# A minibinder against a 3-hydroxyisobutyrate dehydrogenase-like protein

The target was an NADP-dependent 3-hydroxyisobutyrate dehydrogenase-like protein from Actinomycetes, possibly a single domain of it. The site combined a largely hydrophobic helix near the start of the chain with a later helix and a loop bearing two aromatic residues.

Target sequence: MVGGDDRTYARVEPILRVLGKPTHIGANGQGLALKLAINISLAVQMLALSEGLLLADRSGVDRKLALQVMTESAIGSPMLKARAPLVLQLPDEAWFEIRLMQKDVDLALDLGRSLGVPLPSTISADEVLAVARTLGFARRDIAAFFAVLDQLTSDR

Starting design, a three-helix minibinder of 67 residues: MSEAEREQLERLQQLVRELVEAARQDDGDAMWAIMEEIHRISDYSPGEVRFVNQQVTIHVAQERLAQ

The two are predicted to dock like this:
């Protein structure tokens, strides 16, 4: 919600002053669009990491080794490296809940339809987020994609 | 504002400066450690700390584009 971002800005503004001029991106919706662009990339990256990790795991590769190799390789990112420990040990308090990511993904899909921007990987991520909610992961961190896929595979 | 509140504000502001430098160096491990420390010493929620990190990331991206 746009109102939630305004309250967040007000609370953290004192520590953001070190950046100098206000960093709030325009009131005309560009800030929301950029937030959605970042978050759909995060969702897709976390899902792709989780798929690759499960594939390696079921092929006999040690999970910790596979995760380290993937996140330190050319496909790794600062965000993926930082979240890697959470994939294998989900935190009690989510940094980004699956239900909140699904809300952003749905908004991004709506925006994509209105602008004619195709988002095929985002559609796939949305489907897995929906399954994750059905399995009871709604309030768990988005790092739970691995656990969701692992559970689906084990239940077969 | 009390002396303790001023000291906490200054410490948090210093952590944001360190977060900017970590972002400039593309040091994701450092960025997450700093985010965790901001969360630990403040009453900010994870979502609020994430918002701070997003603002820092945008700030650094704007610096790079201004060349």
């Amino acid at each position: 919600m746009v109102g939630g971002d305004d309250r967040t800005y007000a609370r953290v503004e004192p520590i953001l002053r070190v950046l100098g001029k206000p960093t709030h991106i325009g009131a005309n919706g560009q800030g929301l669009a950029l937030k959605l662009a970042i978050n759909i990339s995060l969702a897709v990256q976390m899902l792709a990491l989780s798929e690759g990790l499960l594939l390696a795991d079921r092929s006999g590769v040690d999970r910790k080794l596979a995760l380290q190799v993937m996140t330190e390789s050319a496909i790794g990112s600062p965000m993926l490296k930082a979240r890697a420990p959470l994939v294998l040990q989900l935190p009690d308090e989510a940094w980004f809940e699956i239900r909140l990511m699904q809300k952003d993904v749905d908004l991004a899909l709506d925006l994509g339809r209105s602008l004619g921007v195709p988002l095929p990987s985002t559609i796939s991520a949305d489907e897995v987020l929906a399954v994750a909610r059905t399995l009871g992961f709604a309030r768990r961190d988005i790092a739970a994609f691995f656990a969701v896929l692992d559970q689906l595979t084990s239940d077969r | 504002m009390s002396e303790a509140e001023r000291e906490q504000l200054e410490r948090l502001q210093q952590l944001v400066r360190e977060l900017v430098e970590a972002a400039r160096q593309d040091d994701g491990d450092a960025m997450w450690a700093i985010m965790e420390e901001i969360h630990r010493i403040s009453d900010y929620s994870p979502g609020e700390v994430r918002f701070v990190n997003q603002q820092v990331t945008i700030h650094v991206a704007q610096e790079r584009l201004a060349q």

At the outset, binder helices 1 and 3 covered the target helix running from T8 to L19, while helix 2 and the beginning of helix 3 met the loop around target W95. All structures and outcomes here were computed rather than measured, so even plausible effects remain predictions. Each candidate was built from and compared with the best design so far, called the reference.

## Along binder helix 3

The first candidate, V56Y, ranked worse than the starting design. The binder's valine had only grazed target L19, and with tyrosine the complex could not be modelled reliably. The large ring may have lacked room.

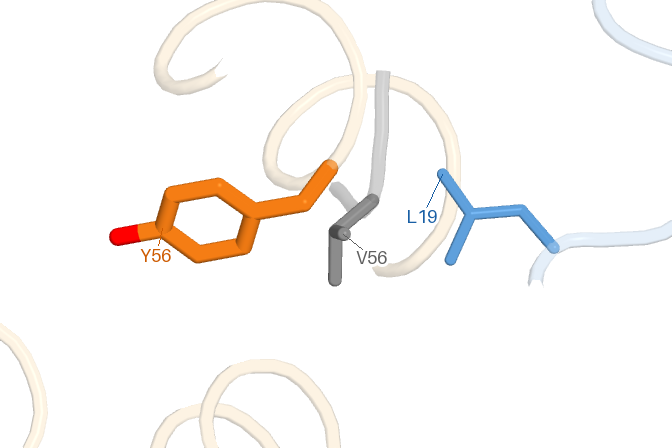
V56Y beside target L19, with the old side chain in gray, the new one in orange and the target in blue. In every panel, a dashed line is a polar contact in that particular model; the text follows the consensus of the predictions, so the two can differ.

F51V was predicted to bind far worse. The binder's phenylalanine had rested against target T8, Y9 and V12, whereas the valine candidate had no dependable placement. A short, branched side chain probably could not cover the same patch.

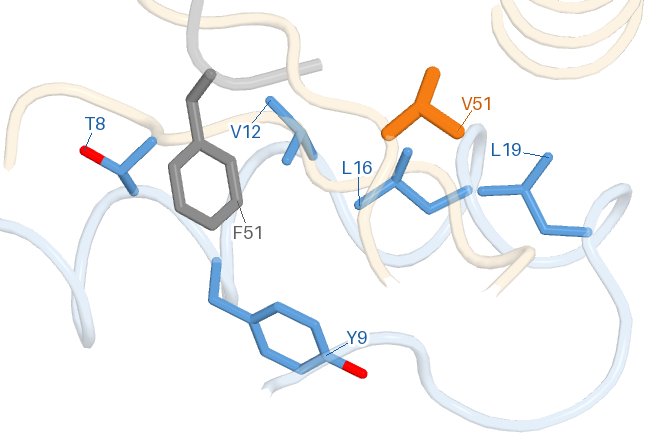
F51V laid onto the earlier design's pose, with target T8, Y9, V12, L16 and L19.

With R50E, predicted affinity was higher, and this candidate became the reference. Arginine had hydrogen-bonded to the backbone of target W95 and leaned on F96, while glutamate formed a salt bridge with target R83. Replacing a positive charge near that arginine with a complementary group likely outweighed the lost hydrogen bond.

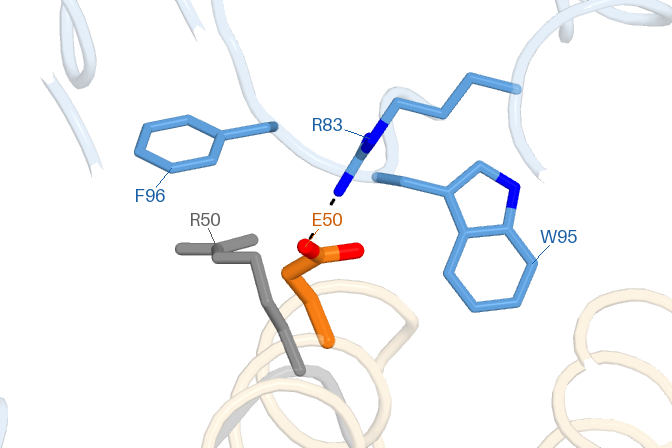
R50E with target R83, W95 and F96.

Q54K was inferior by the score. Glutamine had made a hydrogen bond to target N39, but lysine only brushed K35, N39 and F96, and binder W32 lost its contact with target R83. The missing bond and a positive charge near target K35 may both have contributed.

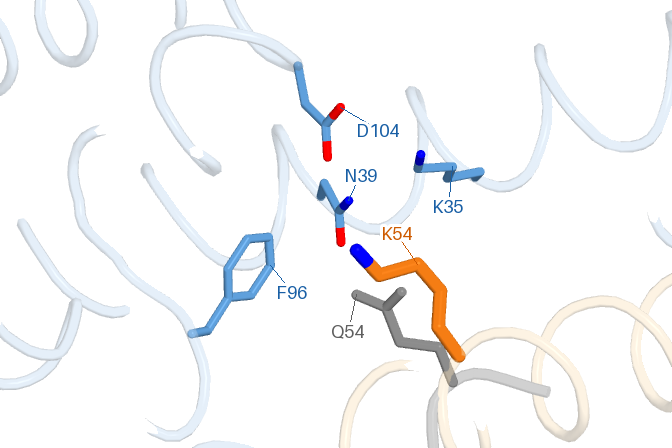
Q54K among target K35, N39, F96 and D104.

## Around target K81, R83 and W95

D29E, in binder helix 2, ranked about the same and was not kept. Aspartate had made only marginal contact with target K81, and the longer glutamate came near the like charge of target E72. Neither acid appeared to add much in this setting.

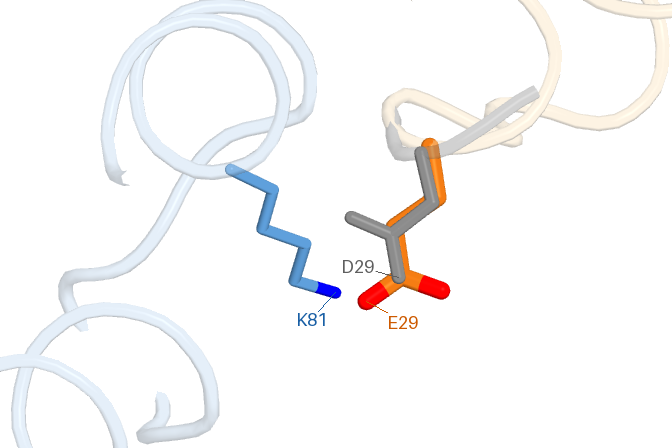
D29E beside target K81.

P46A, at the start of binder helix 3, ranked better and was carried forward. Alanine kept proline's packing against target E93 and W95 and added a backbone hydrogen bond to E93, while binder H39 also gained a hydrogen bond to that glutamate. Unlike proline, alanine has a backbone NH to donate, which plausibly explained the gain.

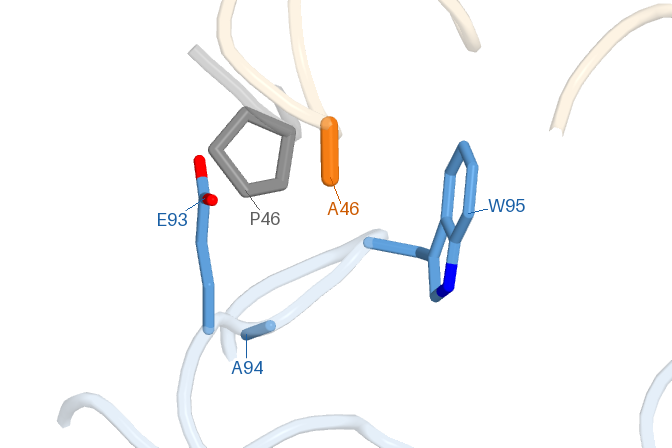
P46A with target E93, A94 and W95.

Predicted affinity was far higher with W32M in helix 2, which joined the reference. Tryptophan had touched target A82, R83, L86 and W95. Methionine retained only A82 and W95, but binder D26 now reached target P78, and binder E50 settled against W95. The slimmer, flexible side chain may have let the surrounding surfaces fit more closely.

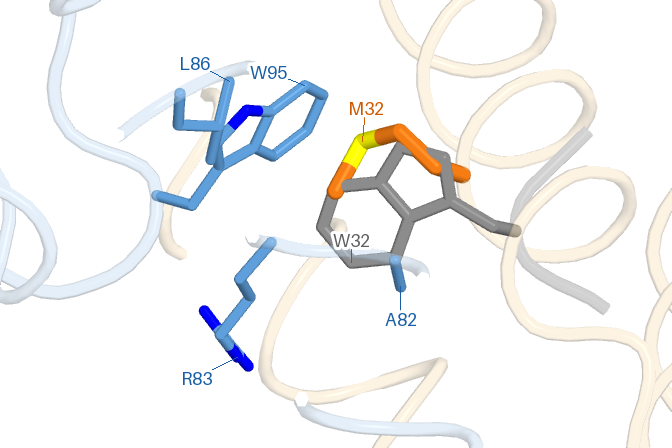
W32M with target A82, R83, L86 and W95.

A candidate combining E36K, E50N and T57S was superior by the score, and all three substitutions were kept. Binder position 36, in helix 2, lay against target W95 before and after. At binder position 50, asparagine exchanged the salt bridge with target R83 for a hydrogen bond, staying on W95 but leaving F96. Position 57, in helix 3, had no persistent target contact in either form. No single substitution could be credited.

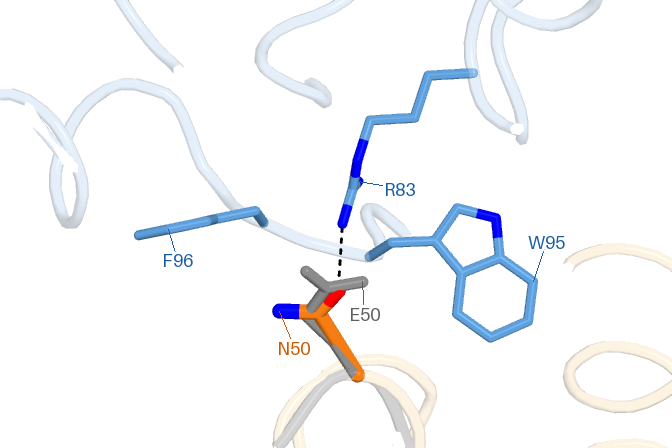
E50N with target R83, W95 and F96.

## The target's first helix and the edge of its loop

Together, R17N, H39Y and Q62S ranked far worse. In the reference, binder R17 in helix 1 touched target V18, and binder Q62 in helix 3 touched target T23. Between them, H39 in helix 2 hydrogen-bonded to target E93 and lay against W95. The candidate gave no trustworthy complex, so it was unclear whether the shorter side chains or the larger ring mattered more.

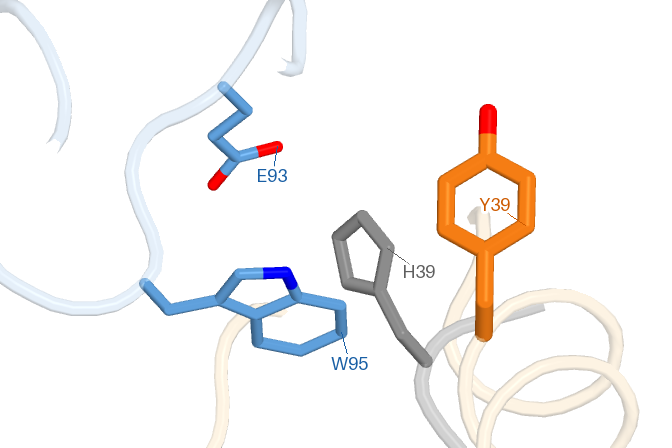
H39Y laid onto the earlier design's pose, with target E93 and W95.

The combination of L12I, E48W and V52Y was predicted to bind far worse. Binder position 12, in helix 1, shifted from target I15 to P14. In helix 3, W48 lay on target R11 and V12 without glutamate's salt bridge to R11. Binder Y52 bonded to the R11 backbone but gave up valine's contacts with target V12 and L16.

Binder Q13 and Y44 also lost their hydrogen bonds to the target backbone. The two bulky rings may have displaced the binder along this helix, though the substitutions were not tested separately.

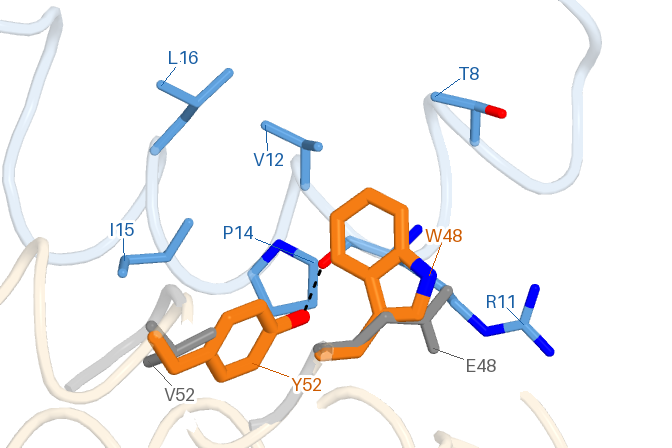
E48W and V52Y against target T8, R11, V12, P14, I15 and L16.

S45F, in the binder loop before helix 3, had far lower predicted affinity. Serine had scarcely reached target E93, and the phenylalanine candidate could not be placed with confidence. So slight a contact did not explain the drop, although the loop may have had no space for a ring.

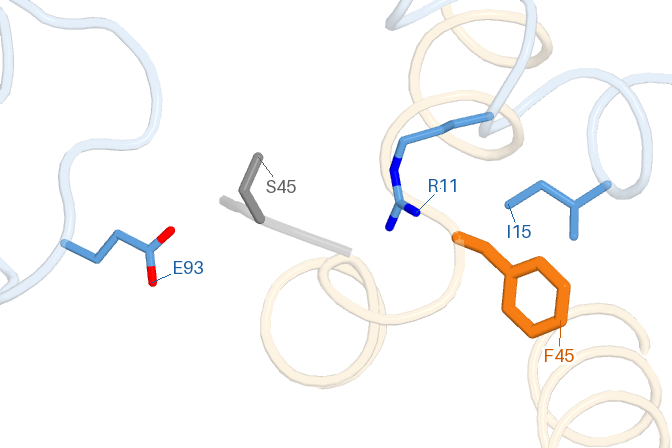
S45F laid onto the earlier design's pose, with target R11, I15 and E93.

## The aromatic loop and its flanks

N50F ranked worse. Phenylalanine packed against target W95 and F96 but could not keep asparagine's hydrogen bond to R83, and binder Q62 lost touch with target T23. As with R50E, a polar partner for R83 seemed worth more than contact with F96.

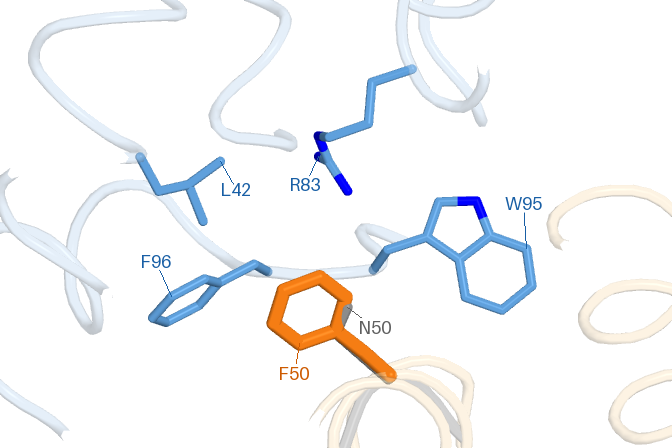
N50F with target L42, R83, W95 and F96.

Predicted affinity was lower with M32L. Methionine had spanned target A82 and W95, whereas leucine touched A82 and P85. The branched side chain apparently lacked the reach or flexibility to stay on the tryptophan.

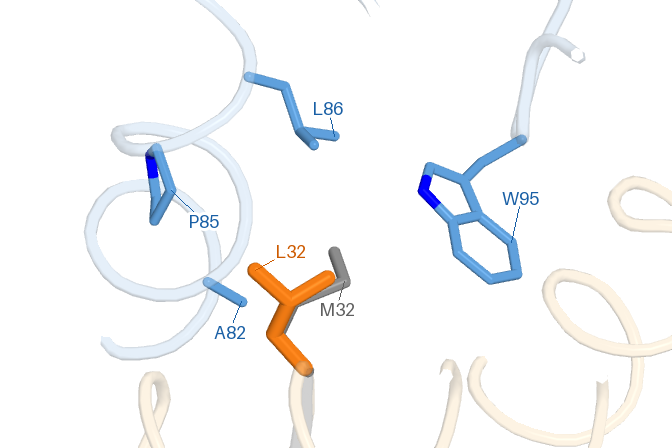
M32L with target A82, P85, L86 and W95.

M35L, one turn further along binder helix 2, was far inferior by the score. Both side chains lay against target W95, and the only contact lost was between binder Q62 and target T23. The contacts did not account for so large an effect.

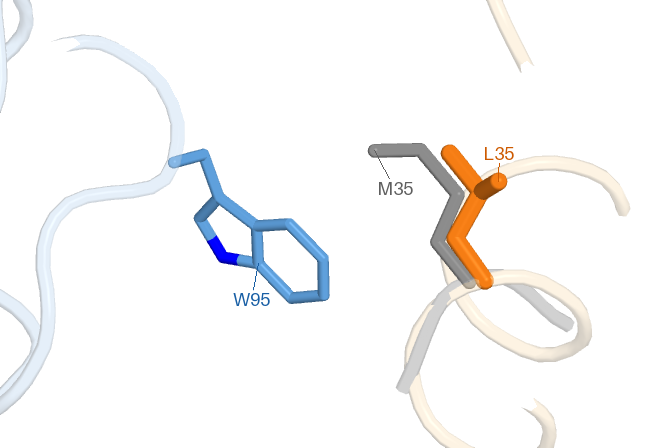
M35L beside target W95.

The candidate carrying Y44D, V49W and N50D ranked far worse. Binder Y44, in the loop before helix 3, had covered target R11, V12 and I15 and bonded to the R11 backbone. Binder V49 and N50 had both touched target W95, with N50 also bonding to R83. No reliable arrangement emerged for the candidate. A charge on the hydrophobic patch or crowding at W95 could have been responsible, but neither was isolated.

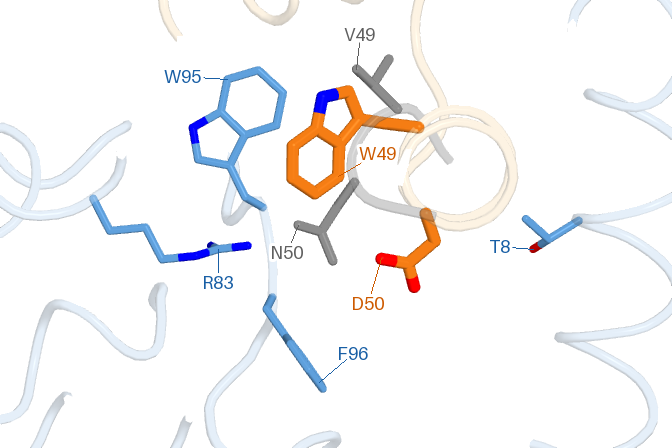
N50D and V49W laid onto the earlier design's pose, with target T8, R83, W95 and F96.

With D26E, M35F and F51L, predicted affinity was far lower. Binder loop residue D26 had met target P78, M35 had met target W95, and F51 had covered target T8, Y9 and V12. The new contacts were too uncertain to interpret. The result echoed the single substitutions at positions 35 and 51 without showing which change was to blame.

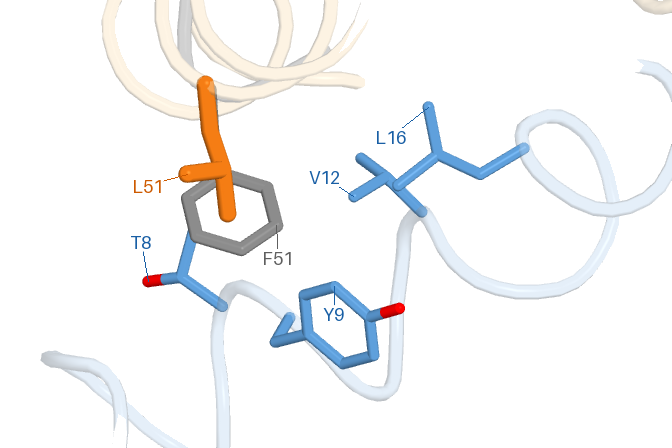
F51L with target T8, Y9, V12 and L16.

A46D was predicted to bind far worse. Alanine had fitted against target E93 and W95, with its backbone bonded to E93, while the aspartate candidate found no convincing placement. Repulsion between the new carboxylate and E93 was a likely cause.

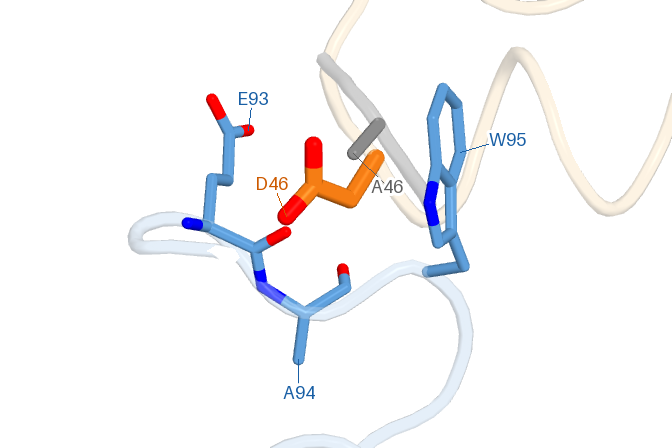
A46D laid onto the earlier design's pose, with target E93, A94 and W95.

## The whole interface

The best design carried W32M, E36K, P46A, R50N and T57S relative to the start. It ranked far better than the starting design, and its interface was predicted with confidence.

Final sequence: MSEAEREQLERLQQLVRELVEAARQDDGDAMMAIMKEIHRISDYSAGEVNFVNQQVSIHVAQERLAQ

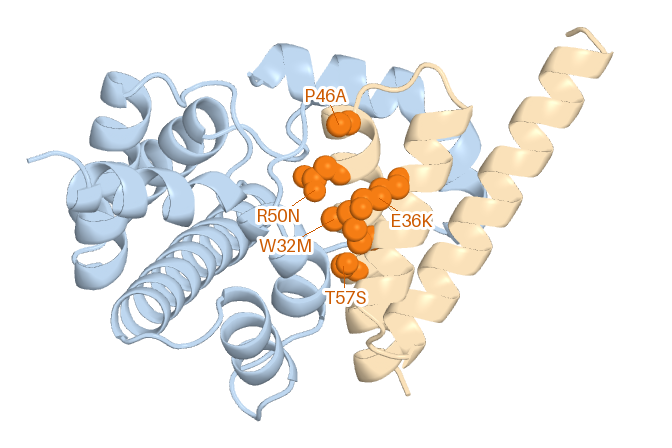
The final complex, with the target in pale blue, the binder in pale orange and side chains that differ from the start as orange spheres.

On the target's first helix, the predictions favored keeping the aromatic binder F51 over target T8, Y9 and V12. Beside it, binder Y44 and the compact V52 covered target V12 and I15, and the acidic D43 and E48 paired with target R11, although these were not varied individually. Around target W95, the predictions favored flexible methionines at binder positions 32 and 35, a small residue with a free backbone NH at 46, and a polar partner for target R83, such as asparagine or glutamate, at 50.

They disfavored large rings at binder positions 45, 50 and 56, leucine at 32 or 35, valine at 51, lysine in place of the hydrogen-bonding Q54, and a negative charge at 46 next to target E93.